The target was a DUF1905 domain-containing protein from the Parcubacteria group. Its site combined exposed strands, neighbouring loops and a short helix, with aromatic side chains lying among many lysines.

Target sequence: MKKVYSFGARVWLWPGIGGWHFVNVPDSISKDIRKNLGKGMIKIFASVGKTKWGTSLFPHKNSKAEFGYLISVKKIIRKKENIFENDTIKVVFNLK

The binder was a nanobody, numbered here sequentially along its chain, which began as: QVQLVESGGGLVQAGGSLRLSCTASGRTFDIYAMAWFRQAPGKEREFLATVFFPFDSTYYMDSVKGRFTISRDKGKNTVYLQMDSLKPEDTAVYYCTAEDDDTSEFGYWGQGTQVTVSS

Predicted complex (target, then binder):
């Protein structure tokens, strides 16, 4: 069964040269995903506004060394939806 | 568009080592992550390890942690998988994948390279 997750998150810019933008998956959602699927890199369908894209949940440890996930808000998506650093966006995703 | 080419596979005895390479070409500057997966006959494709470029951070599945090491050469757009202490159960086709900032599709995948570990 595919489960759909929805959350609001602030877009943050990686400070390096790549210009990459991310959102953090909330801890409650991350715990639910770990319970069902383990800790690997997980392919997802994500959407914001009218735009859907394929990407992955990227596993990482936060500042407390706790397991979490990032989702990339890709450049093509940001252009279509007029998303910028520090915007709060509603992200919907389901597992592939 | 990005093309990925894996190399370095082959036949090796149990307990041996191999180093796989994956070279990206094309529009590679937007790549923010590369990863290795494998697929044994009749099994689902299995995630192994990833390098996440923003932090140069790595993550490994428990089944390979301590035996496999992912690394990259930033100057050559190449990611490596050093595989040590190989077991017959590591026999599979190994795939490199990359995600970039310019596509609304899933990332890019290489053709795969066969690794066979004999007992």
């Amino acid at each position: 069964m595919k489960k759909v997750y929805s959350f609001g998150a602030r877009v943050w810019l990686w400070p390096g040269i790549g210009g990459w933008h991310f959102v953090n998956v909330p801890d409650s959602i991350s715990k639910d995903i770990r319970k069902n699927l383990g800790k690997g890199m997980i392919k997802i369908f994500a959407s914001v506004g009218k735009t859907k894209w394929g990407t992955s949940l990227f596993p990482h440890k936060n500042s407390k060394a706790e397991f979490g996930y990032l989702i990339s808000v890709k450049k093509i998506i940001r252009k279509k939806e007029n998303i910028f650093e520090n915007d709060t966006i509603k992200v919907v995703f389901n597992l592939k | 568009q990005v093309q990925l080419v894996e190399s370095g596979g082959g036949l090796v005895q149990a307990g041996g080592s191999l180093r796989l390479s994956c070279t990206a070409s094309g529009r590679t500057f937007d790549i923010y992550a590369m990863a290795w997966f494998r697929q044994a006959p009749g099994k689902e494709r299995e995630f192994l390890a990833t390098v996440f470029f923003p932090f140069d951070s790595t993550y490994y599945m428990d089944s390979v942690k301590g035996r496999f090491t992912i690394s990259r050469d930033k100057g050559k757009n190449t990611v490596y998988l050093q595989m040590d202490s190989l077991k017959p159960e590591d026999t599979a086709v190994y795939y490199c994948t990359a995600e970039d900032d310019d596509t609304s599709e899933f990332g890019y995948w290489g053709q795969g390279t066969q690794v066979t570990v004999s007992s």

All structures and binding effects described here were computed, and none was measured.

Per the model, F29E+F52H+E105P probably impaired recognition of the target. In the binder's CDR2, Phe52 had lain against target Phe22, Phe58 and Leu70, whereas the smaller, more polar histidine reached only Phe22. In CDR3, Pro105 bonded to the backbone of target Thr55 in place of Lys74, and neighbouring polar contacts disappeared. Either change could have been costly, while binder position 29 remained peripheral. The starting sequence stayed the working design.

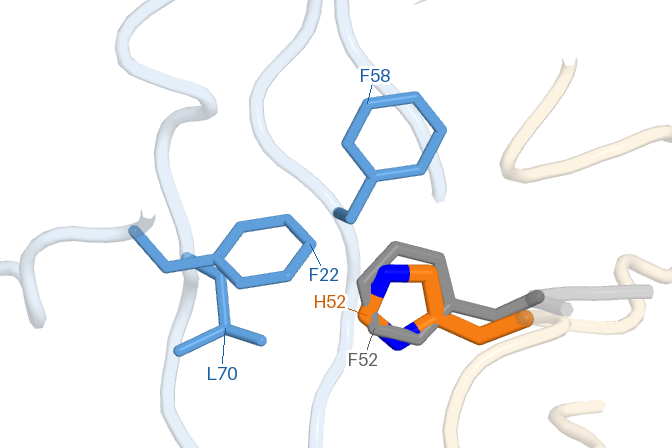
F52H beside target Phe22, Phe58 and Leu70, with the old side chain gray, the new one orange and target residues blue. Dashes in these pictures mark polar contacts in a single prediction; some don't hold up in repeat predictions, and the text doesn't count them.

With S104I+E105S, the modelled complex seemed more tightly bound. Binder Ile104 kept the serine's backbone hydrogen bond to target Gly54 and added packing against Trp53 and Ile76, while binder Ser105 preserved the bond to target Lys74. Burial of the branched hydrophobic side chain was the likeliest explanation, although it was not isolated. Both replacements entered the working design.

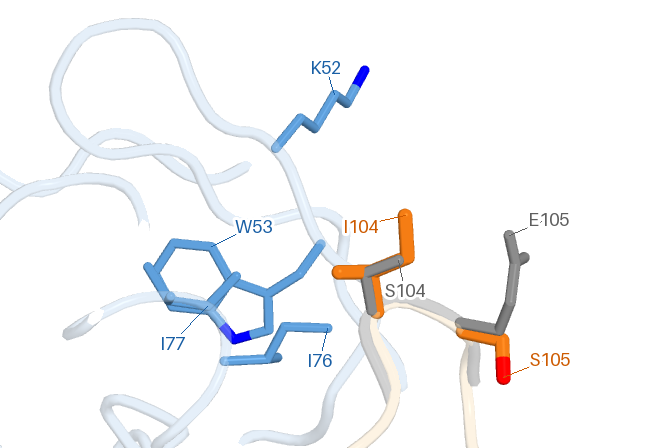
S104I+E105S near target Lys52, Trp53, Ile76 and Ile77.

T103N was a probable wash in the predictions and was not kept. Binder residue 103 held target Lys74 through its backbone, which asparagine could do as readily as threonine.

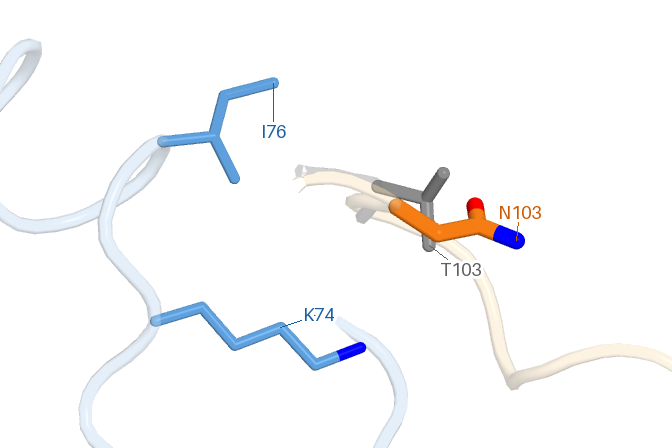
T103N near target Lys74 and Ile76.

When F55V+Y59R+D101E was made, binding was predicted to be far poorer. Binder Val55 no longer reached target Trp12, and binder Arg59 lost the tyrosine's packing and hydrogen bond with target Lys39. Binder Glu101 kept the salt bridge to target Arg78 but stopped resting on Lys74. The penalty may have been the sum of these losses.

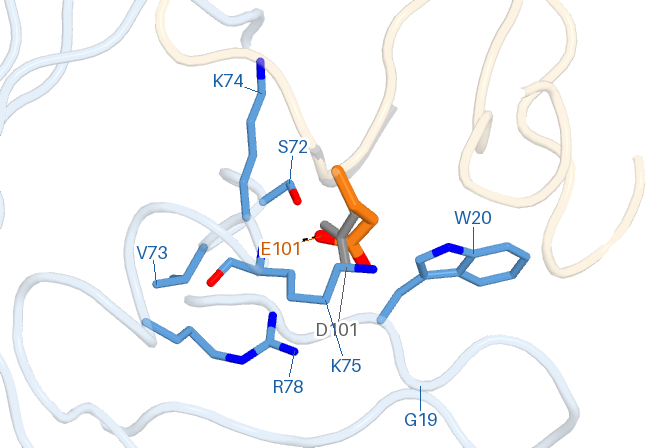
D101E among target Trp20, Lys74, Lys75 and Arg78.

Engineered into the working design, I104S+S105L loosened predicted binding. Binder Ser104 gave up the packing on target Trp53 and Ile76, and the backbone bonds from the two positions to target Gly54 and Lys74 also lapsed. This suggested that isoleucine had helped to seat the loop.

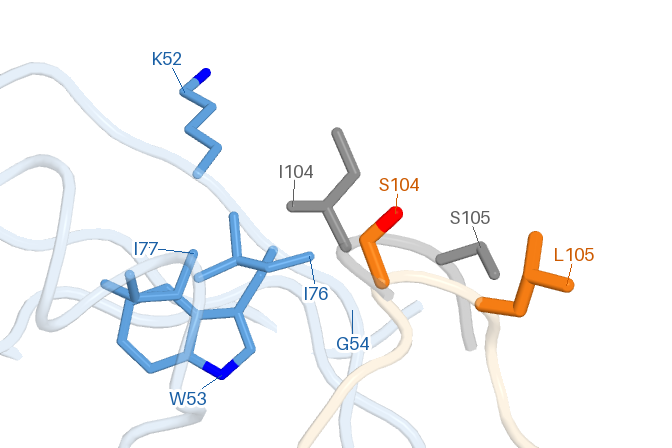
I104S+S105L near target Trp53, Gly54 and Ile76.

According to the model, E99V+I104A probably impaired recognition severely. Binder Glu99 had formed a salt bridge with target Lys43 and hydrogen bonds with Thr55 and Ser56, which a valine side chain could not supply. Alanine also removed most of the hydrophobic bulk at binder position 104. The nanobody could not be placed reliably, so its new contacts were unknown.

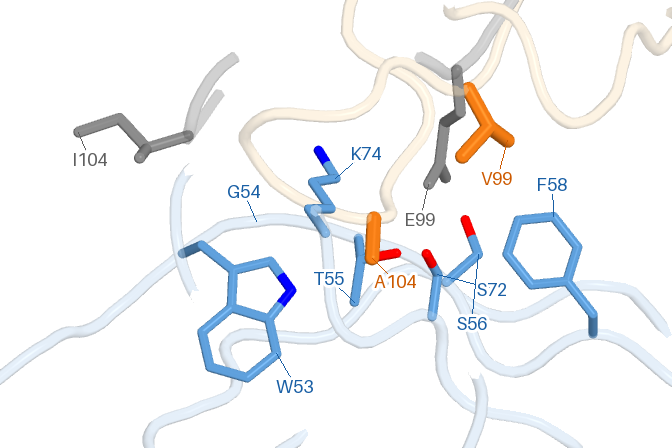
E99V+I104A laid onto the earlier design's pose, near target Trp53, Thr55, Ser56 and Phe58.

With S105L alone, the computed complex seemed more loosely bound. The binder's backbone bond to target Lys74 survived, and the contacts did not explain the decline.

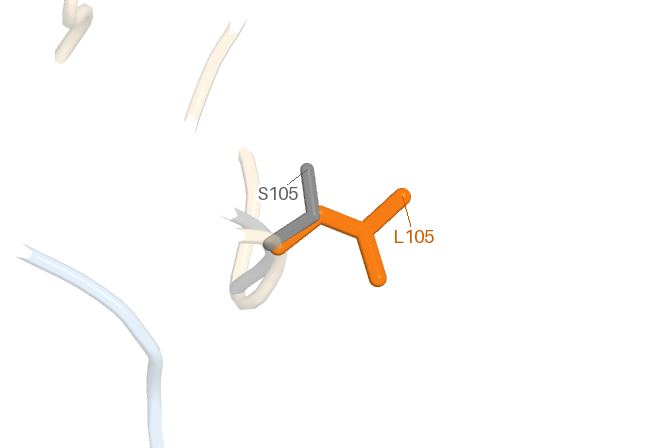
S105L, with no target residue close enough to be drawn.

For E99Y, the prediction was a probable and large impairment, with no dependable bound structure. A bulky neutral ring presumably could not stand in for the binder's carboxylate among target Lys43, Thr55 and Ser56. As a lone replacement, it tied the loss directly to position 99.

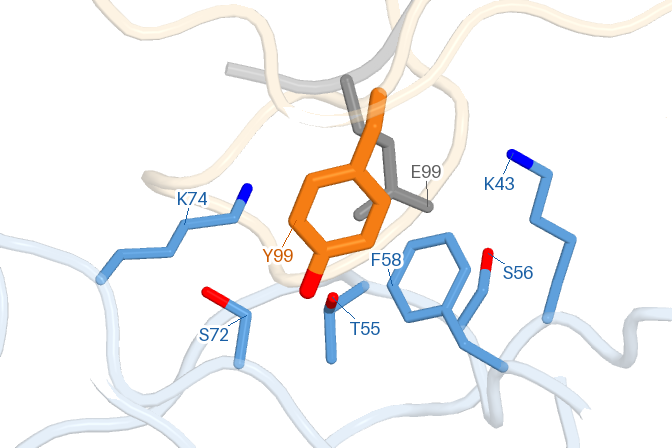
E99Y laid onto the earlier design's pose, beside target Lys43, Thr55 and Ser56.

Once A35Y+E99Q was made, binding was expected to be much poorer. Binder Gln99 still hydrogen-bonded to target Thr55 and Ser56 but lacked the salt bridge to Lys43. Binder Tyr35 gained a bond to target Ser56, while framework Phe37 and Phe47 lost their respective contacts with target Met41 and Gly40. Both the missing charge and crowding by tyrosine were plausible causes.

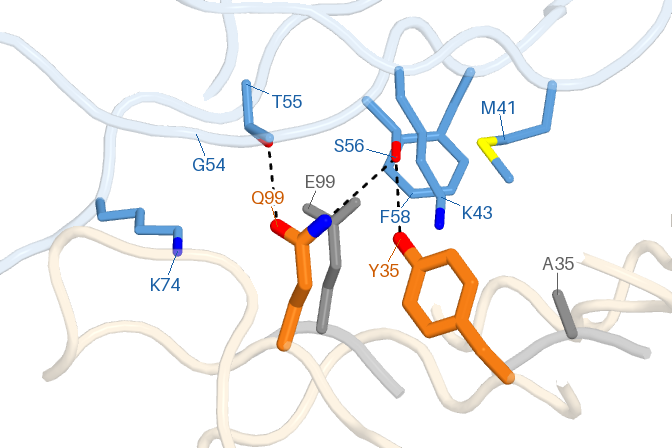
A35Y+E99Q near target Met41, Lys43, Thr55 and Ser56.

Built into the working design, F52M+S105L+G107D tightened predicted binding, and all three replacements were carried forward. Where glycine had made no lasting contact, binder Asp107 formed salt bridges with target Lys43 and Lys96. The binder's flexible Met52 stayed on target Phe22 and Phe58 and exchanged Leu70 for Trp14. Binder Leu105 only grazed the target and had been unfavourable alone, so the gain more likely came from its companions.

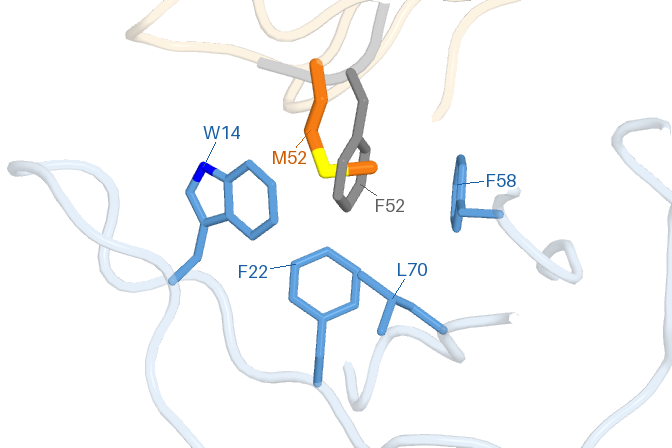
F52M among target Trp14, Phe22, Phe58 and Leu70.

Per the model, D30G+D100G probably weakened recognition. Binder Gly30 lost the salt bridge to target Lys75, and binder Gly100 lost the backbone bond to target Lys74. The adjacent Glu99 also parted from target Lys43, perhaps because glycine made CDR3 more mobile.

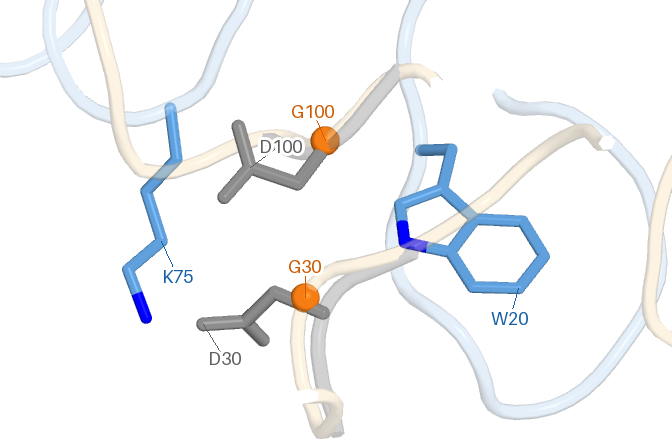
D30G+D100G near target Trp20 and Lys75.

With F106G, the modelled complex seemed more tightly bound, and this became the working design. Binder Phe106 had packed against the target at the start, but by now it had no stable contact, and glycine made none either. Binder Leu105 gained packing on target Phe45, while binder Asp107 lost its bridge to target Lys43. Removing an idle ring may have let the loop settle, though the contacts gave only a partial explanation.

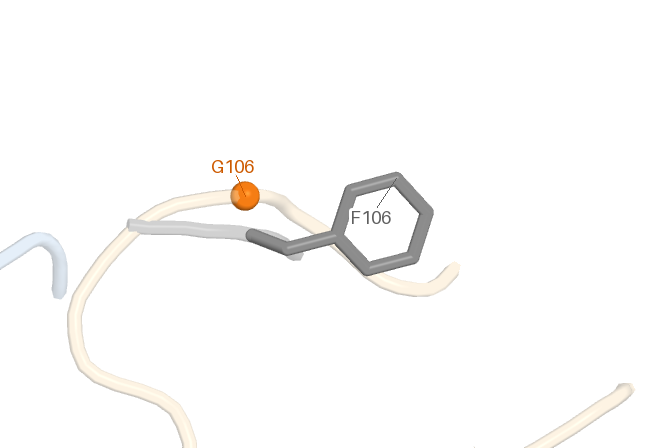
F106G, with no target residue near enough to be shown.

I31G was computed to be a probable impairment. Binder residue 31 only brushed target Trp20 in either form, but its neighbour Tyr32 lost hydrogen bonds to target Thr55 and Ser72. Isoleucine may therefore have supported the shape of CDR1.

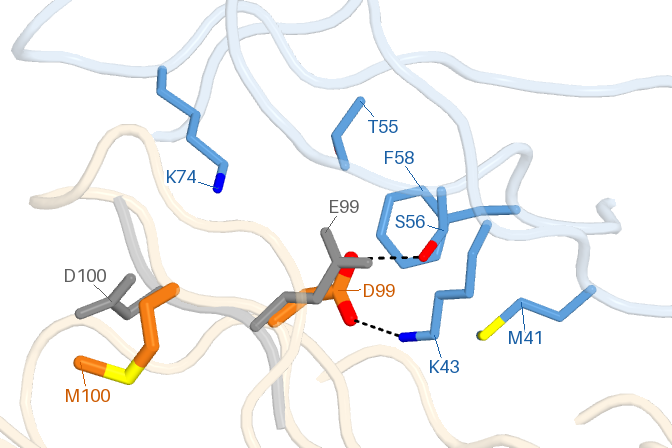
E99D+D100M near target Lys43, Thr55, Ser56 and Lys74.

When F55D+E99D+D100M was made, in the design that directly preceded I31G and on the same working design, binding was predicted to be far poorer. Binder Asp99 kept the bridge to target Lys43 but, being shorter, no longer reached Thr55 or the backbone of Ser56. Binder Asp55 lay on target Trp14, whereas phenylalanine had covered Pro15 and Gly16, and binder Met100 kept its backbone bond. Reach may thus have mattered alongside charge at position 99, although the replacements were not separated.

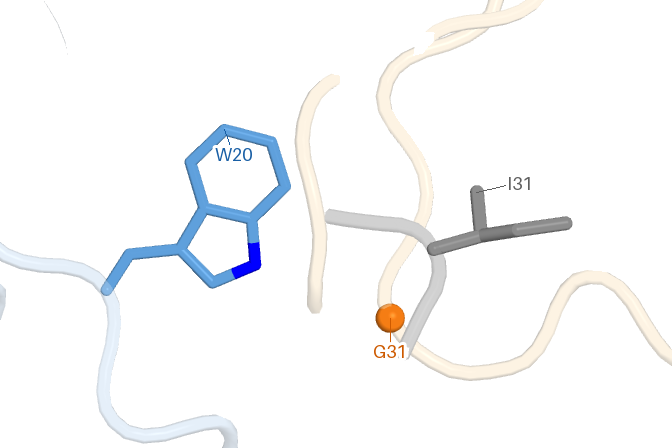
I31G beside target Trp20.

Introduced into the working design, D30G+T103S+L105E preserved predicted binding and was not retained. The binder lost salt bridges to target Lys75 and Lys96 and the leucine's packing on target Phe45 and Trp53, while binder Ser103 kept its backbone bond. New packing on target Met41 and Lys43 may have compensated. The tolerance of Gly30 here suggested that D100G had been the costlier part of the earlier pair.

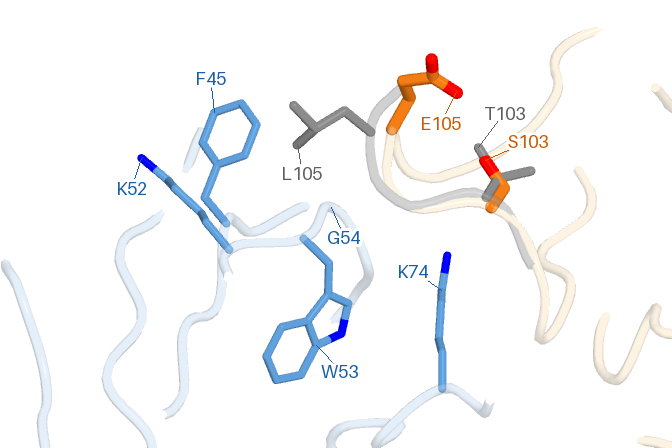
T103S+L105E near target Phe45, Trp53, Gly54 and Lys74.

In the model, S57W probably left recognition intact, and the working design kept its serine. Binder Trp57 touched target His60 as well as Trp14, but binder Leu105 came away from target Phe45 and Trp53, possibly cancelling any gain.

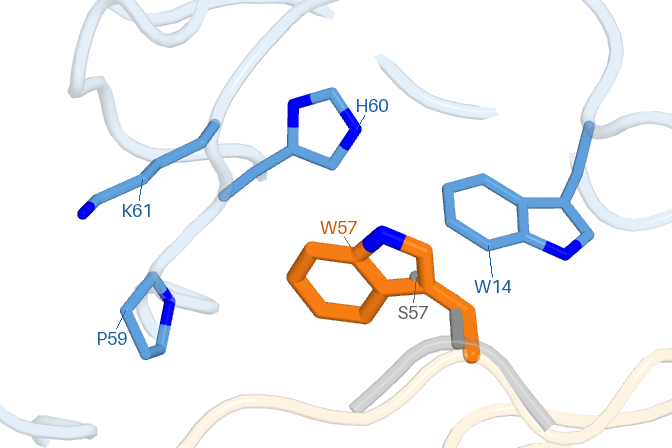
S57W near target Trp14, Pro59, His60 and Lys61.

With E99Q+D101N, the predicted complex seemed far more loosely bound. Binder Gln99 left the network around target Lys43, Thr55 and Ser56 and merely rested on Met41. Binder Asn101 lost the salt bridge to target Arg78 and the backbone bond to Ile76. Since these amides closely match the acids in size, loss of charge was the likely cause.

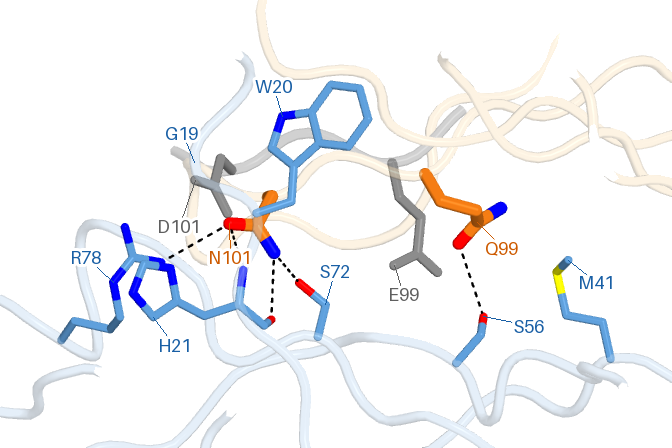
E99Q+D101N near target Trp20, Met41, Ser56 and Arg78.

Y32W+D101M+D107S gave a probable, severe impairment of computed binding. Binder Tyr32 had sat against target Trp20, Phe22 and Phe58, and binder Asp101 and Asp107 had paired with target Arg78 and Lys96. None of the new residues held a persistent contact. A larger ring combined with the loss of both charges may have dislodged the nanobody.

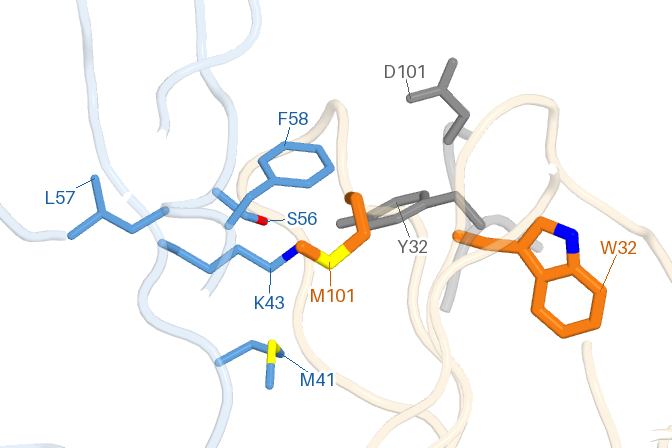
Y32W+D101M, with the old binder laid onto the new pose, near target Met41, Lys43, Ser56 and Phe58.

The best design overall carried F52M+S104I+E105L+F106G+G107D. It was predicted to bind far better than the starting nanobody, and its interface was modelled with confidence.

Final sequence: QVQLVESGGGLVQAGGSLRLSCTASGRTFDIYAMAWFRQAPGKEREFLATVMFPFDSTYYMDSVKGRFTISRDKGKNTVYLQMDSLKPEDTAVYYCTAEDDDTILGDYWGQGTQVTVSS

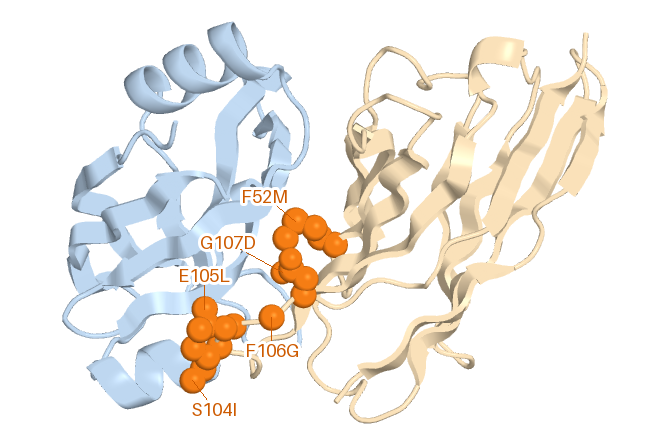
The whole final complex, with the target pale blue, the binder pale orange and side chains that differ from the start as orange spheres.

The predictions favoured an acidic CDR3 against this lysine-rich site. The clearest requirement was glutamate at binder position 99, facing target Lys43, Thr55 and Ser56. Combined replacements also supported binder Asp101 opposite target Arg78, and binder Asp107 opposite target Lys96. Around these charges, the favoured binder placed hydrophobic Ile104 on target Trp53 and Ile76, and its own Tyr32 and Met52 on the aromatic patch around target Phe22 and Phe58. Glycine was preferred at binder position 106 once the ring there had lost contact, and positions 57 and 103 tolerated change. The predictions argued against neutralising or resizing the central acids, putting glycine at binder position 31 and perhaps 100, and trading the hydrophobic side chains at 52 and 104 for smaller or more polar ones.